User: The target is a response regulator receiver protein from Allomuricauda.

Target sequence: MEKTIILVDDDPTFNWVSSKLIQKVSPDLKVKEFSNGRMALDFLQDNFNEKDHYTILLDINMPEMNGWEFMDAIEKSDWANSKSISVYIVSSSTDPSDMETARTYGLIKDYLQKPLNFDVVTDIVSQQ

Starting nanobody, numbered sequentially: EVQLVESGGGLVQAGGSLRLSCVASGISSDLDFTAWYRQPPGNERDWVATIFDDESKYADSVKGRFTVSRDNAKNTLYLQMNSLEPEDTATYYCWDAERNIWGQGTLVTVSS

Here is the predicted structure of the unmutated complex.
Amino acid sequence: MEKTIILVDDDPTFNWVSSKLIQKVSPDLKVKEFSNGRMALDFLQDNFNEKDHYTILLDINMPEMNGWEFMDAIEKSDWANSKSISVYIVSSSTDPSDMETARTYGLIKDYLQKPLNFDVVTDIVSQQ
Amino acid sequence: EVQLVESGGGLVQAGGSLRLSCVASGISSDLDFTAWYRQPPGNERDWVATIFDDESKYADSVKGRFTVSRDNAKNTLYLQMNSLEPEDTATYYCWDAERNIWGQGTLVTVSS
Repeated sequence: MEKTIILVDDDPTFNWVSSKLIQKVSPDLKVKEFSNGRMALDFLQDNFNEKDHYTILLDINMPEMNGWEFMDAIEKSDWANSKSISVYIVSSSTDPSDMETARTYGLIKDYLQKPLNFDVVTDIVSQQ
Repeated sequence: EVQLVESGGGLVQAGGSLRLSCVASGISSDLDFTAWYRQPPGNERDWVATIFDDESKYADSVKGRFTVSRDNAKNTLYLQMNSLEPEDTATYYCWDAERNIWGQGTLVTVSS
């Protein structure tokens, strides 16, 4: 069983900072970075292994495919399920409507605010 | 107990330079993962620069003008800001990612 963290955010700064934080917490975890939902979805469709676990840290506002469009696509897929996929929304938004929308998706475990910190990442990786 | 205190802010003319300091107190280990953020008046807090161990990275808007550094003997982070522009006007905060602690901020005002 291989565990992979997938960072999906069009901000390369957030991806870099978050990747370094994850490496500090758990140096052996595999981290993949994507700048939009389309690229992340394509990677999963091409590389999904039902014996592995994928934790997706997902931004909302992105070009090509935003976070909600990504969630719509992944929940329609034949391969995504709660045993293999966990999603965390990671956003600067405090808008209650975004938090409420996140609750409508079964694969979304939590709504987190940027920036990520050591404790939050430790909790995420320990739940896998 | 653990505190971060920024200093070195002030009023400077465009084209000028400032050096900000962030002194950590009450810590038992090094400041290995720390960052500078800034909040322009009436705006959200924006990332400026991060230092992680021996690596550093900068926002595009400050590349080539700002340099982040660390002195572990003094538990201090620095932000050297050169070629300042009015758009750099903001309250600057340091942040410790491991302890999730923010300083109180230091105001930088760049006049035209």

Advisor: All structures and effects on binding here are computed from a model of the complex, not measured.

User: What do F52L, D53N and E55K do in the binder's CDR2?

Advisor: The variant ranks far worse than the starting design, our baseline. Phe52 rests against the target's Lys20 and Lys24, Asp53 grazes Lys24, and Glu55 forms a salt bridge with Lys20. Removing negative charge and adding a lysine may repel those lysines, but the variant has no reliable pose to confirm this.

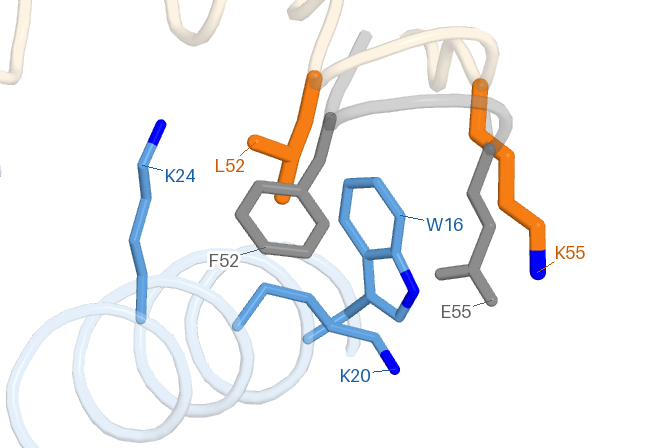
F52L and E55K near the target's Trp16, Lys20 and Lys24, with old side chains gray, new ones orange and target residues blue. In every panel, a dashed line is a polar contact in that particular model; the text follows the consensus of the predictions, so the two can differ.

User: What about F33W in CDR1, with T50V and F52Y in CDR2?

Advisor: This is expected to be a weaker binder. In the baseline, Phe33 lies against the target's Val17, Lys20 and Leu21, and Thr50 against its Trp16. Larger rings at 33 and 52 could crowd that helix, though the new contacts are uncertain.

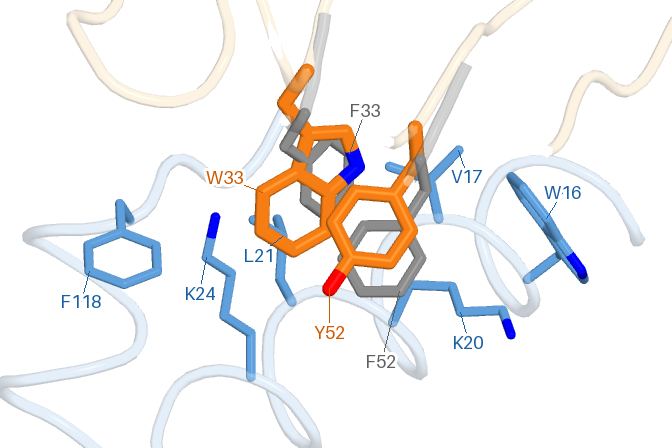
F33W and F52Y beside the target's Trp16, Val17, Lys20, Leu21 and Lys24.

User: And K57L in CDR2 with N100S in CDR3?

Advisor: The calculation disfavors the pair. Lys57 leans on the target's Trp16, and Asn100 on its Asn117. Shorter side chains might not reach, but the model cannot place the variant confidently.

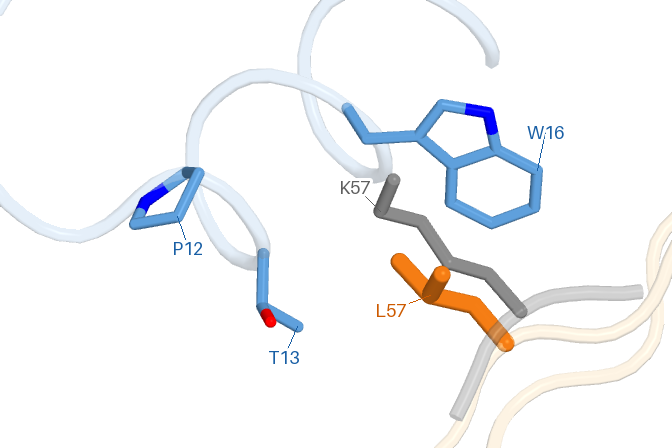
K57L near the target's Pro12, Thr13 and Trp16.

User: How do A97F and E98G fare in CDR3?

Advisor: They are expected to reduce affinity. Ala97 makes a backbone-to-backbone hydrogen bond with the target's Phe118, while Glu98 touches Phe118 and pairs with Lys24. Glycine cannot form that salt bridge, and phenylalanine may be too bulky, although no dependable pose emerges.

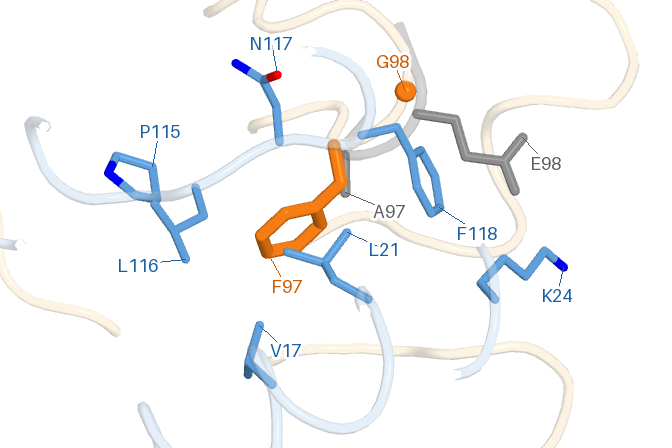
A97F and E98G near the target's Leu21, Lys24, Asn117 and Phe118.

User: What does F52E do alone?

Advisor: It ranks about the same, so the baseline stays. Glu52 loses the ring's contact with the target's Lys20 but keeps Lys24, now with a salt bridge, and the binder's Ala97 settles against Phe118. These gains plausibly offset the lost packing.

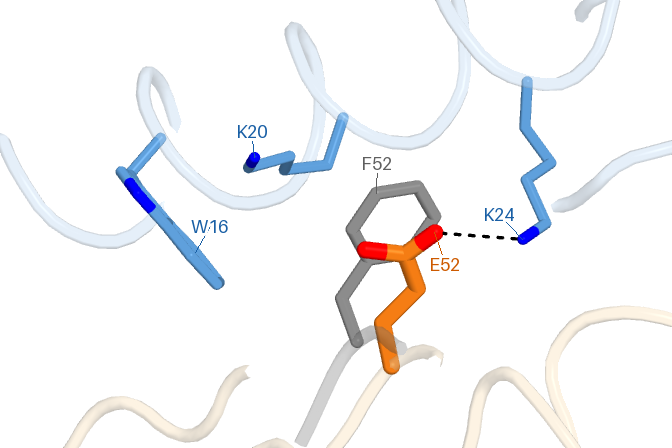
F52E with the target's Trp16, Lys20 and Lys24.

User: What happens with W95F and E98P in CDR3?

Advisor: This variant is expected to be a much weaker binder. Trp95 spans the target's loop residues Pro115, Leu116 and Asn117. A smaller ring may cover less, while proline removes Glu98's charge and constrains the backbone. With the pose unresolved, either could be responsible.

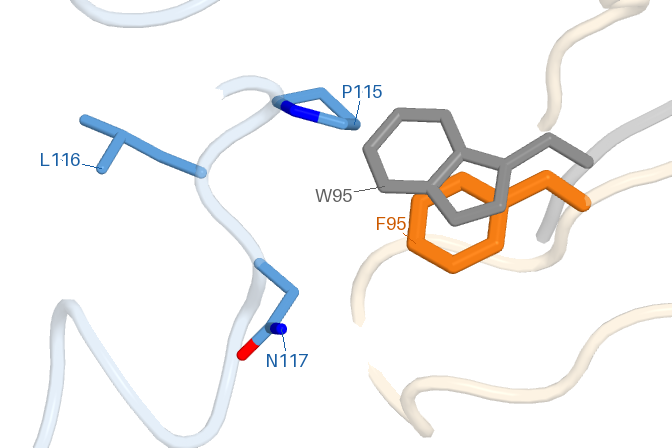
W95F beside the target's Pro115, Leu116 and Asn117.

User: And F33D, T50K and A97V?

Advisor: They rank far worse. Charges replace the side chains that meet the target's Val17, Leu21 and Trp16, and a branched residue arrives at the backbone bond to Phe118. Burying charge against nonpolar groups is usually costly, but no trustworthy pose shows whether that happens here.

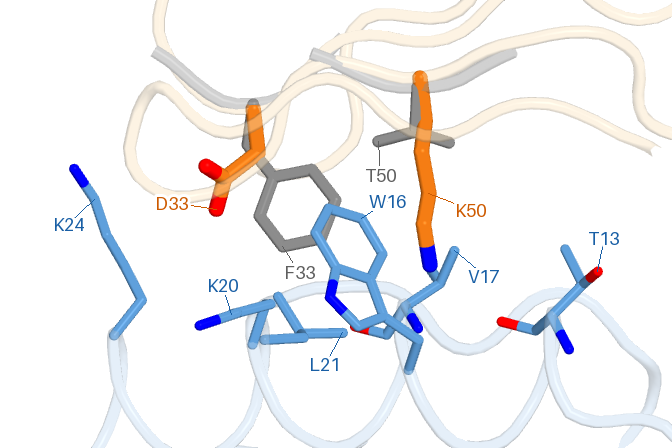
F33D and T50K laid onto the baseline's pose, near the target's Trp16, Val17, Lys20 and Leu21.

User: What about D32Y in CDR1, with E55Y and N100L?

Advisor: The calculation strongly disfavors them. Asp32 and Glu55 form salt bridges with the target's Lys24 and Lys20, which tyrosine cannot, and leucine removes the polar group facing Asn117. The variant's placement is uncertain, so the causes cannot be separated.

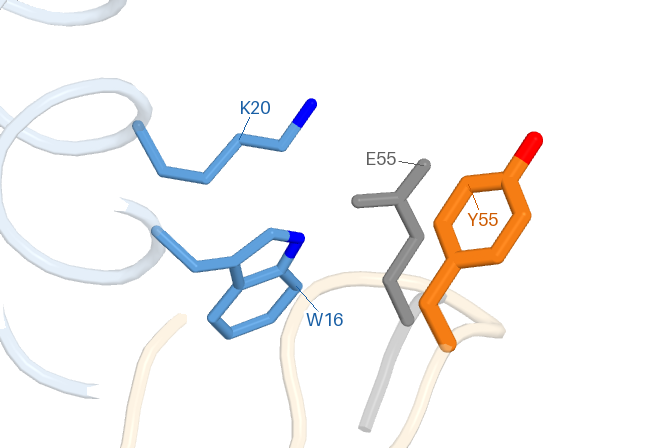
E55Y near the target's Trp16 and Lys20.

User: What does D32W do alone?

Advisor: It is expected to enhance affinity and becomes the baseline. The salt bridge to the target's Lys24 gives way to a broad ring lying against Leu21, Lys24 and Phe118. The binder's Phe52 adds contacts with Trp16 and Leu21, and Glu55 with Trp16, while Phe33 loses Lys20. Covering this nonpolar patch seems worth more than the charge pair.

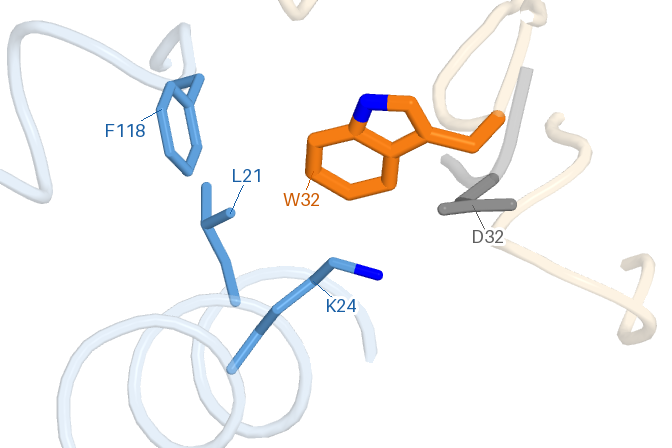
D32W against the target's Leu21, Lys24 and Phe118.

User: How about T34M in CDR1, with A97G and E98M?

Advisor: The variant ranks far better, and all three mutations carry forward. Position 34 makes no lasting target contact with either side chain. Gly97 keeps the backbone bond to the target's Phe118. Glu98 by now only brushes Phe118 and Asp119, and Met98 brushes those and Asn117. Such small changes do not explain the gain, though losing a negative charge near Asp119 might contribute.

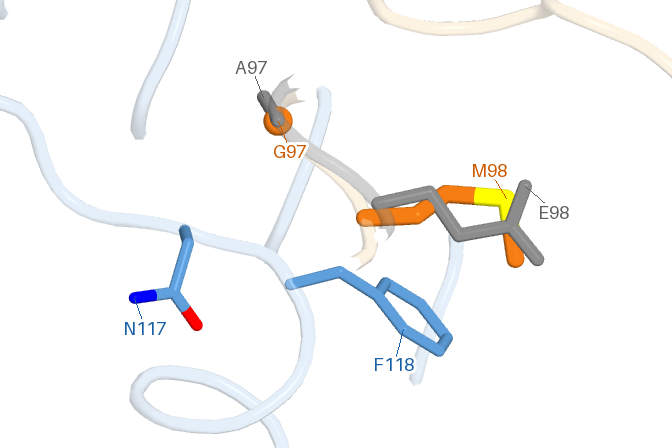
A97G and E98M near the target's Asn117 and Phe118.

User: What do F33L and F52I do?

Advisor: Together they are expected to make a stronger binder, which is the new baseline. Leu33 keeps the target's Val17 and Leu21. Ile52 holds Trp16 and Lys20, gains Val17, and gives up Leu21 and Lys24. Elsewhere in the binder, Trp32 trades Phe118 for Lys20, Met98 reaches Lys24, and Asp53 loses a salt bridge to Lys24. The smaller side chains may fit the helix more snugly, but neither can be credited alone.

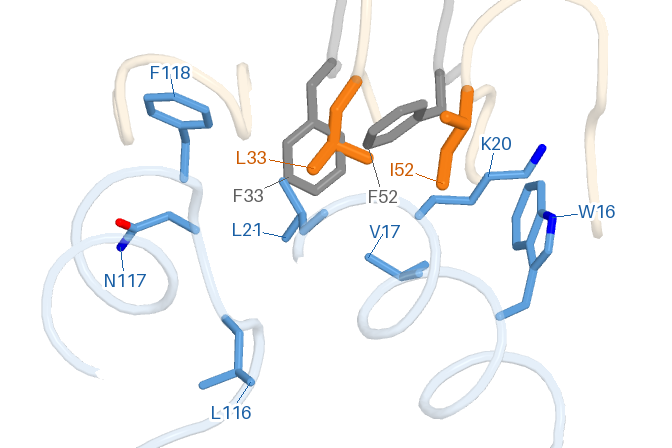
F33L and F52I with the target's Trp16, Val17, Lys20 and Leu21.

User: And W32E, K57I and G97L?

Advisor: They are expected to reduce affinity sharply. Glu32 forms a salt bridge with the target's Lys24 but abandons the packing on Lys20 and Leu21. Ile57 adds Thr13 to its Trp16 contact, and Leu97 touches Leu21 while keeping its backbone bond. Meanwhile, the binder's Leu33 shifts off Val17, Thr50 off Trp16 and Trp95 off Leu116, so the new contacts appear to come at the expense of the existing fit.

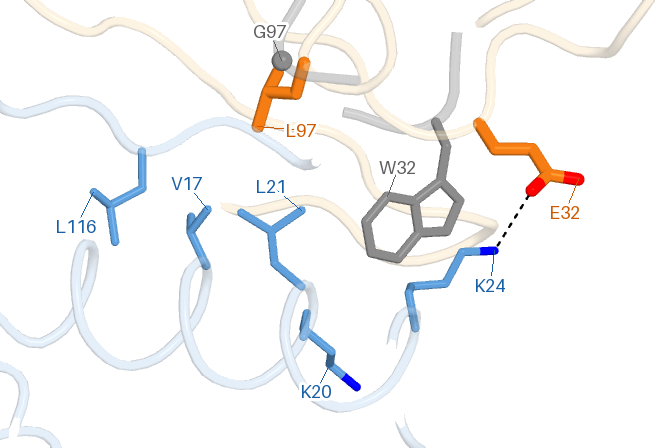
W32E and G97L near the target's Val17, Lys20, Leu21, Lys24 and Leu116.

User: What about W32D with K57I?

Advisor: This variant ranks worse. Asp32 and the binder's Asp53 both pair with the target's Lys24, and Ile57 touches Thr13 and Trp16. However, position 32 no longer covers Lys20 or Leu21, Leu33 and Ile52 leave Val17, and Thr50 moves from Trp16 to Val17. The salt bridges seem a poor exchange for that packing, though K57I may share the cost.

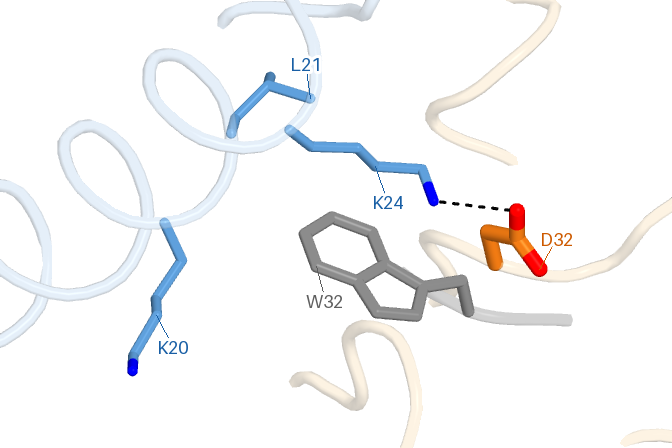
W32D beside the target's Lys20, Leu21 and Lys24.

User: And W32D, I52V and K57I together?

Advisor: This is expected to be a far weaker binder than the baseline. Similar rearrangements appear, and Val52 touches the target's Trp16 and Lys20 but not Val17. Only I52V separates this from the previous variant, where Ile52 reaches Leu21, so isoleucine's extra carbon seems useful in this setting.

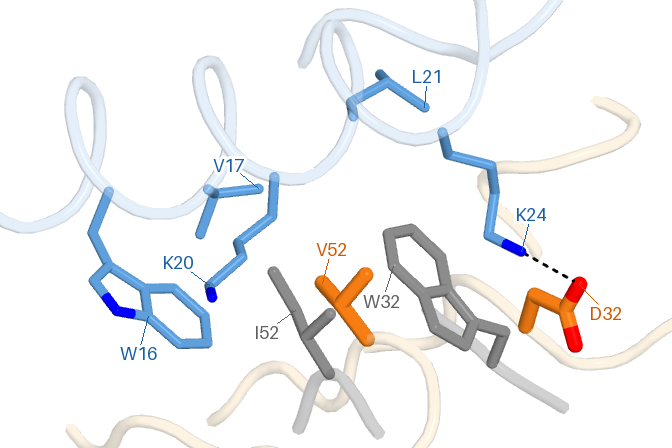
W32D and I52V near the target's Trp16, Val17, Lys20, Leu21 and Lys24.

User: What does L33Y do?

Advisor: Predicted affinity is essentially unchanged, and Leu33 stays. Tyr33 keeps the target's Val17 and Leu21 and adds a hydrogen bond to the backbone of Leu116. The binder's Lys57 gains Thr13, but Trp95 loses Leu116, so the changes may cancel.

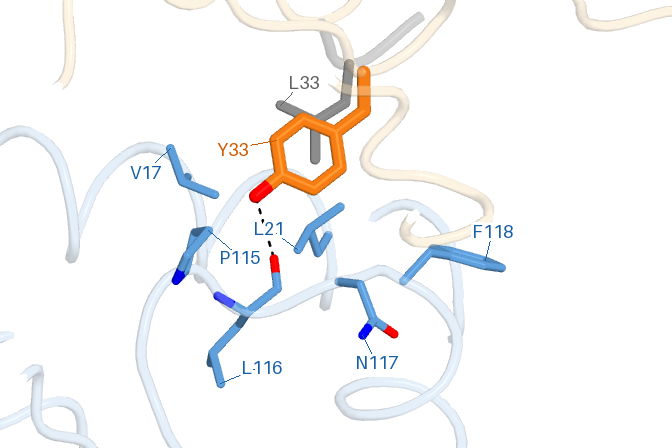
L33Y with the target's Val17, Leu21 and Leu116.

User: How does G97L fare alone?

Advisor: The calculation strongly disfavors it. The backbone bond to the target's Phe118 survives, but leucine gains no steady packing, while the binder's Trp32 loses Leu21 and Trp95 loses Leu116. A bulky side chain here probably pushes its neighbors out of place.

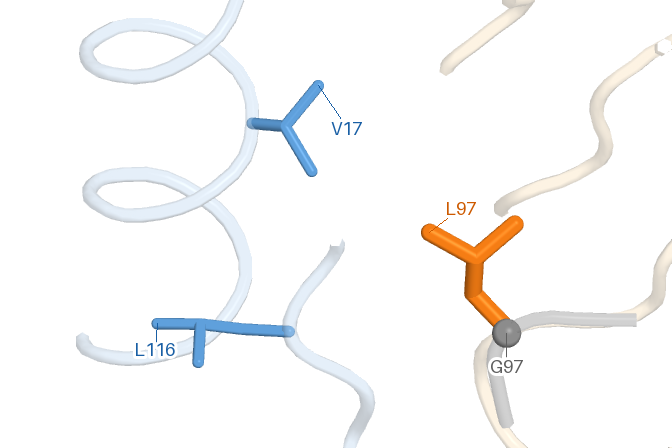
G97L near the target's Val17 and Leu116.

User: What about W32F and N100R?

Advisor: The pair ranks far worse. Phe32 still touches the target's Lys20, Leu21 and Lys24, Arg100 still meets Asn117, and the binder's Asp30 gains a salt bridge to Lys24. Trp95, however, loses both Leu116 and Asn117. Arginine may disturb the packing on that loop, or the smaller ring may cover the helix less well.

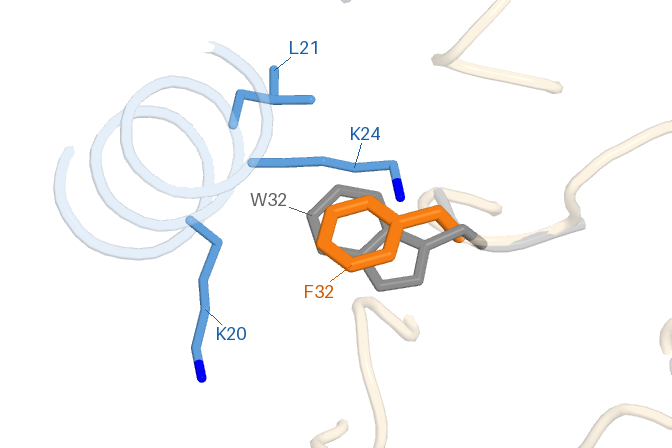
W32F against the target's Lys20, Leu21 and Lys24.

User: And L33S, E55D and N100L?

Advisor: A large drop in affinity is expected. Ser33 loses the target's Val17 and Leu21. Asp55 keeps the Lys20 salt bridge but lacks Glu55's hydrogen bond to Trp16. Leu100 still touches Asn117, yet the binder's Trp95 leaves Leu116 and Asn117, and Gly97 loses its bond to Phe118. The hold on both helix and loop appears to loosen, with no single mutation isolated.

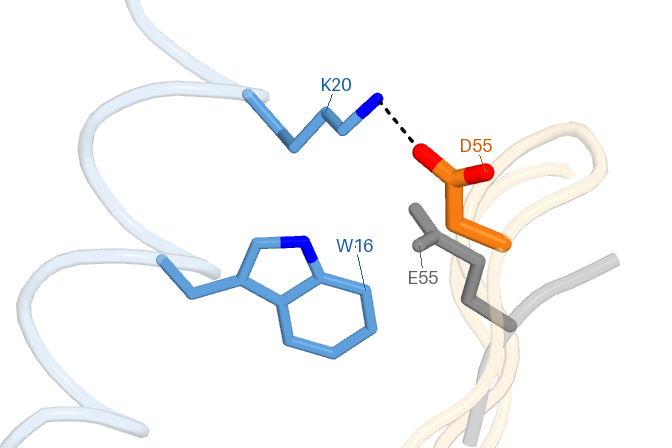
E55D beside the target's Trp16 and Lys20.

User: Which design comes out best?

Advisor: The one carrying D32W, F33L, T34M, F52I, A97G and E98M. It ranks far better than the start, and its interface is predicted with confidence.

Its sequence: EVQLVESGGGLVQAGGSLRLSCVASGISSDLWLMAWYRQPPGNERDWVATIIDDESKYADSVKGRFTVSRDNAKNTLYLQMNSLEPEDTATYYCWDGMRNIWGQGTLVTVSS

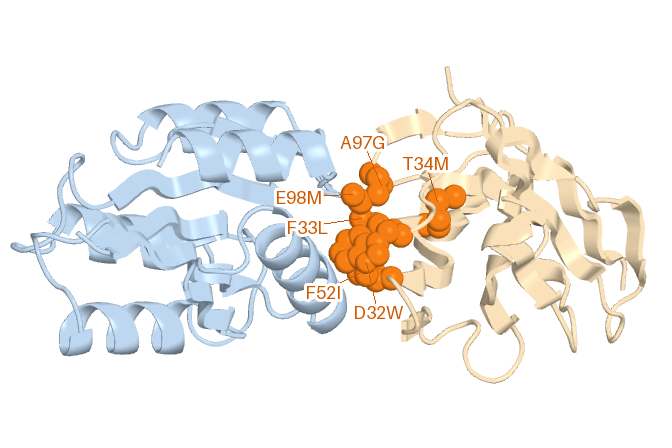
The final complex, with the target pale blue, the binder pale orange and side chains that differ from the start as orange spheres.

User: What does this target want from a binder?

Advisor: The predictions favor nonpolar coverage of the target's helix from Trp16 to Lys24. That means tryptophan at binder position 32 over Lys20, Leu21 and Lys24, leucine or tyrosine at 33 against Val17 and Leu21, and isoleucine at 52 against Trp16, Val17 and Lys20. The best design also keeps Thr50 and Lys57 on Trp16, framework Trp47 on Thr13, and Glu55, whose long acidic side chain reaches both Trp16 and Lys20.

Along the target's Pro115 to Phe118, the favored arrangement has the binder's Trp95, Asn100 and Trp102 against the loop, a tiny residue at 97 making the backbone bond, and Met98 against Lys24 and Phe118.

The predictions argue most directly against bulk at 97 and against aspartate in place of Trp32. Small polar or charged residues at 33, and replacements of Glu55, Lys57, Trp95 or Asn100, also appear only in disfavored variants, though always alongside other mutations. An added salt bridge to Lys24 is not expected to help when it costs nonpolar packing.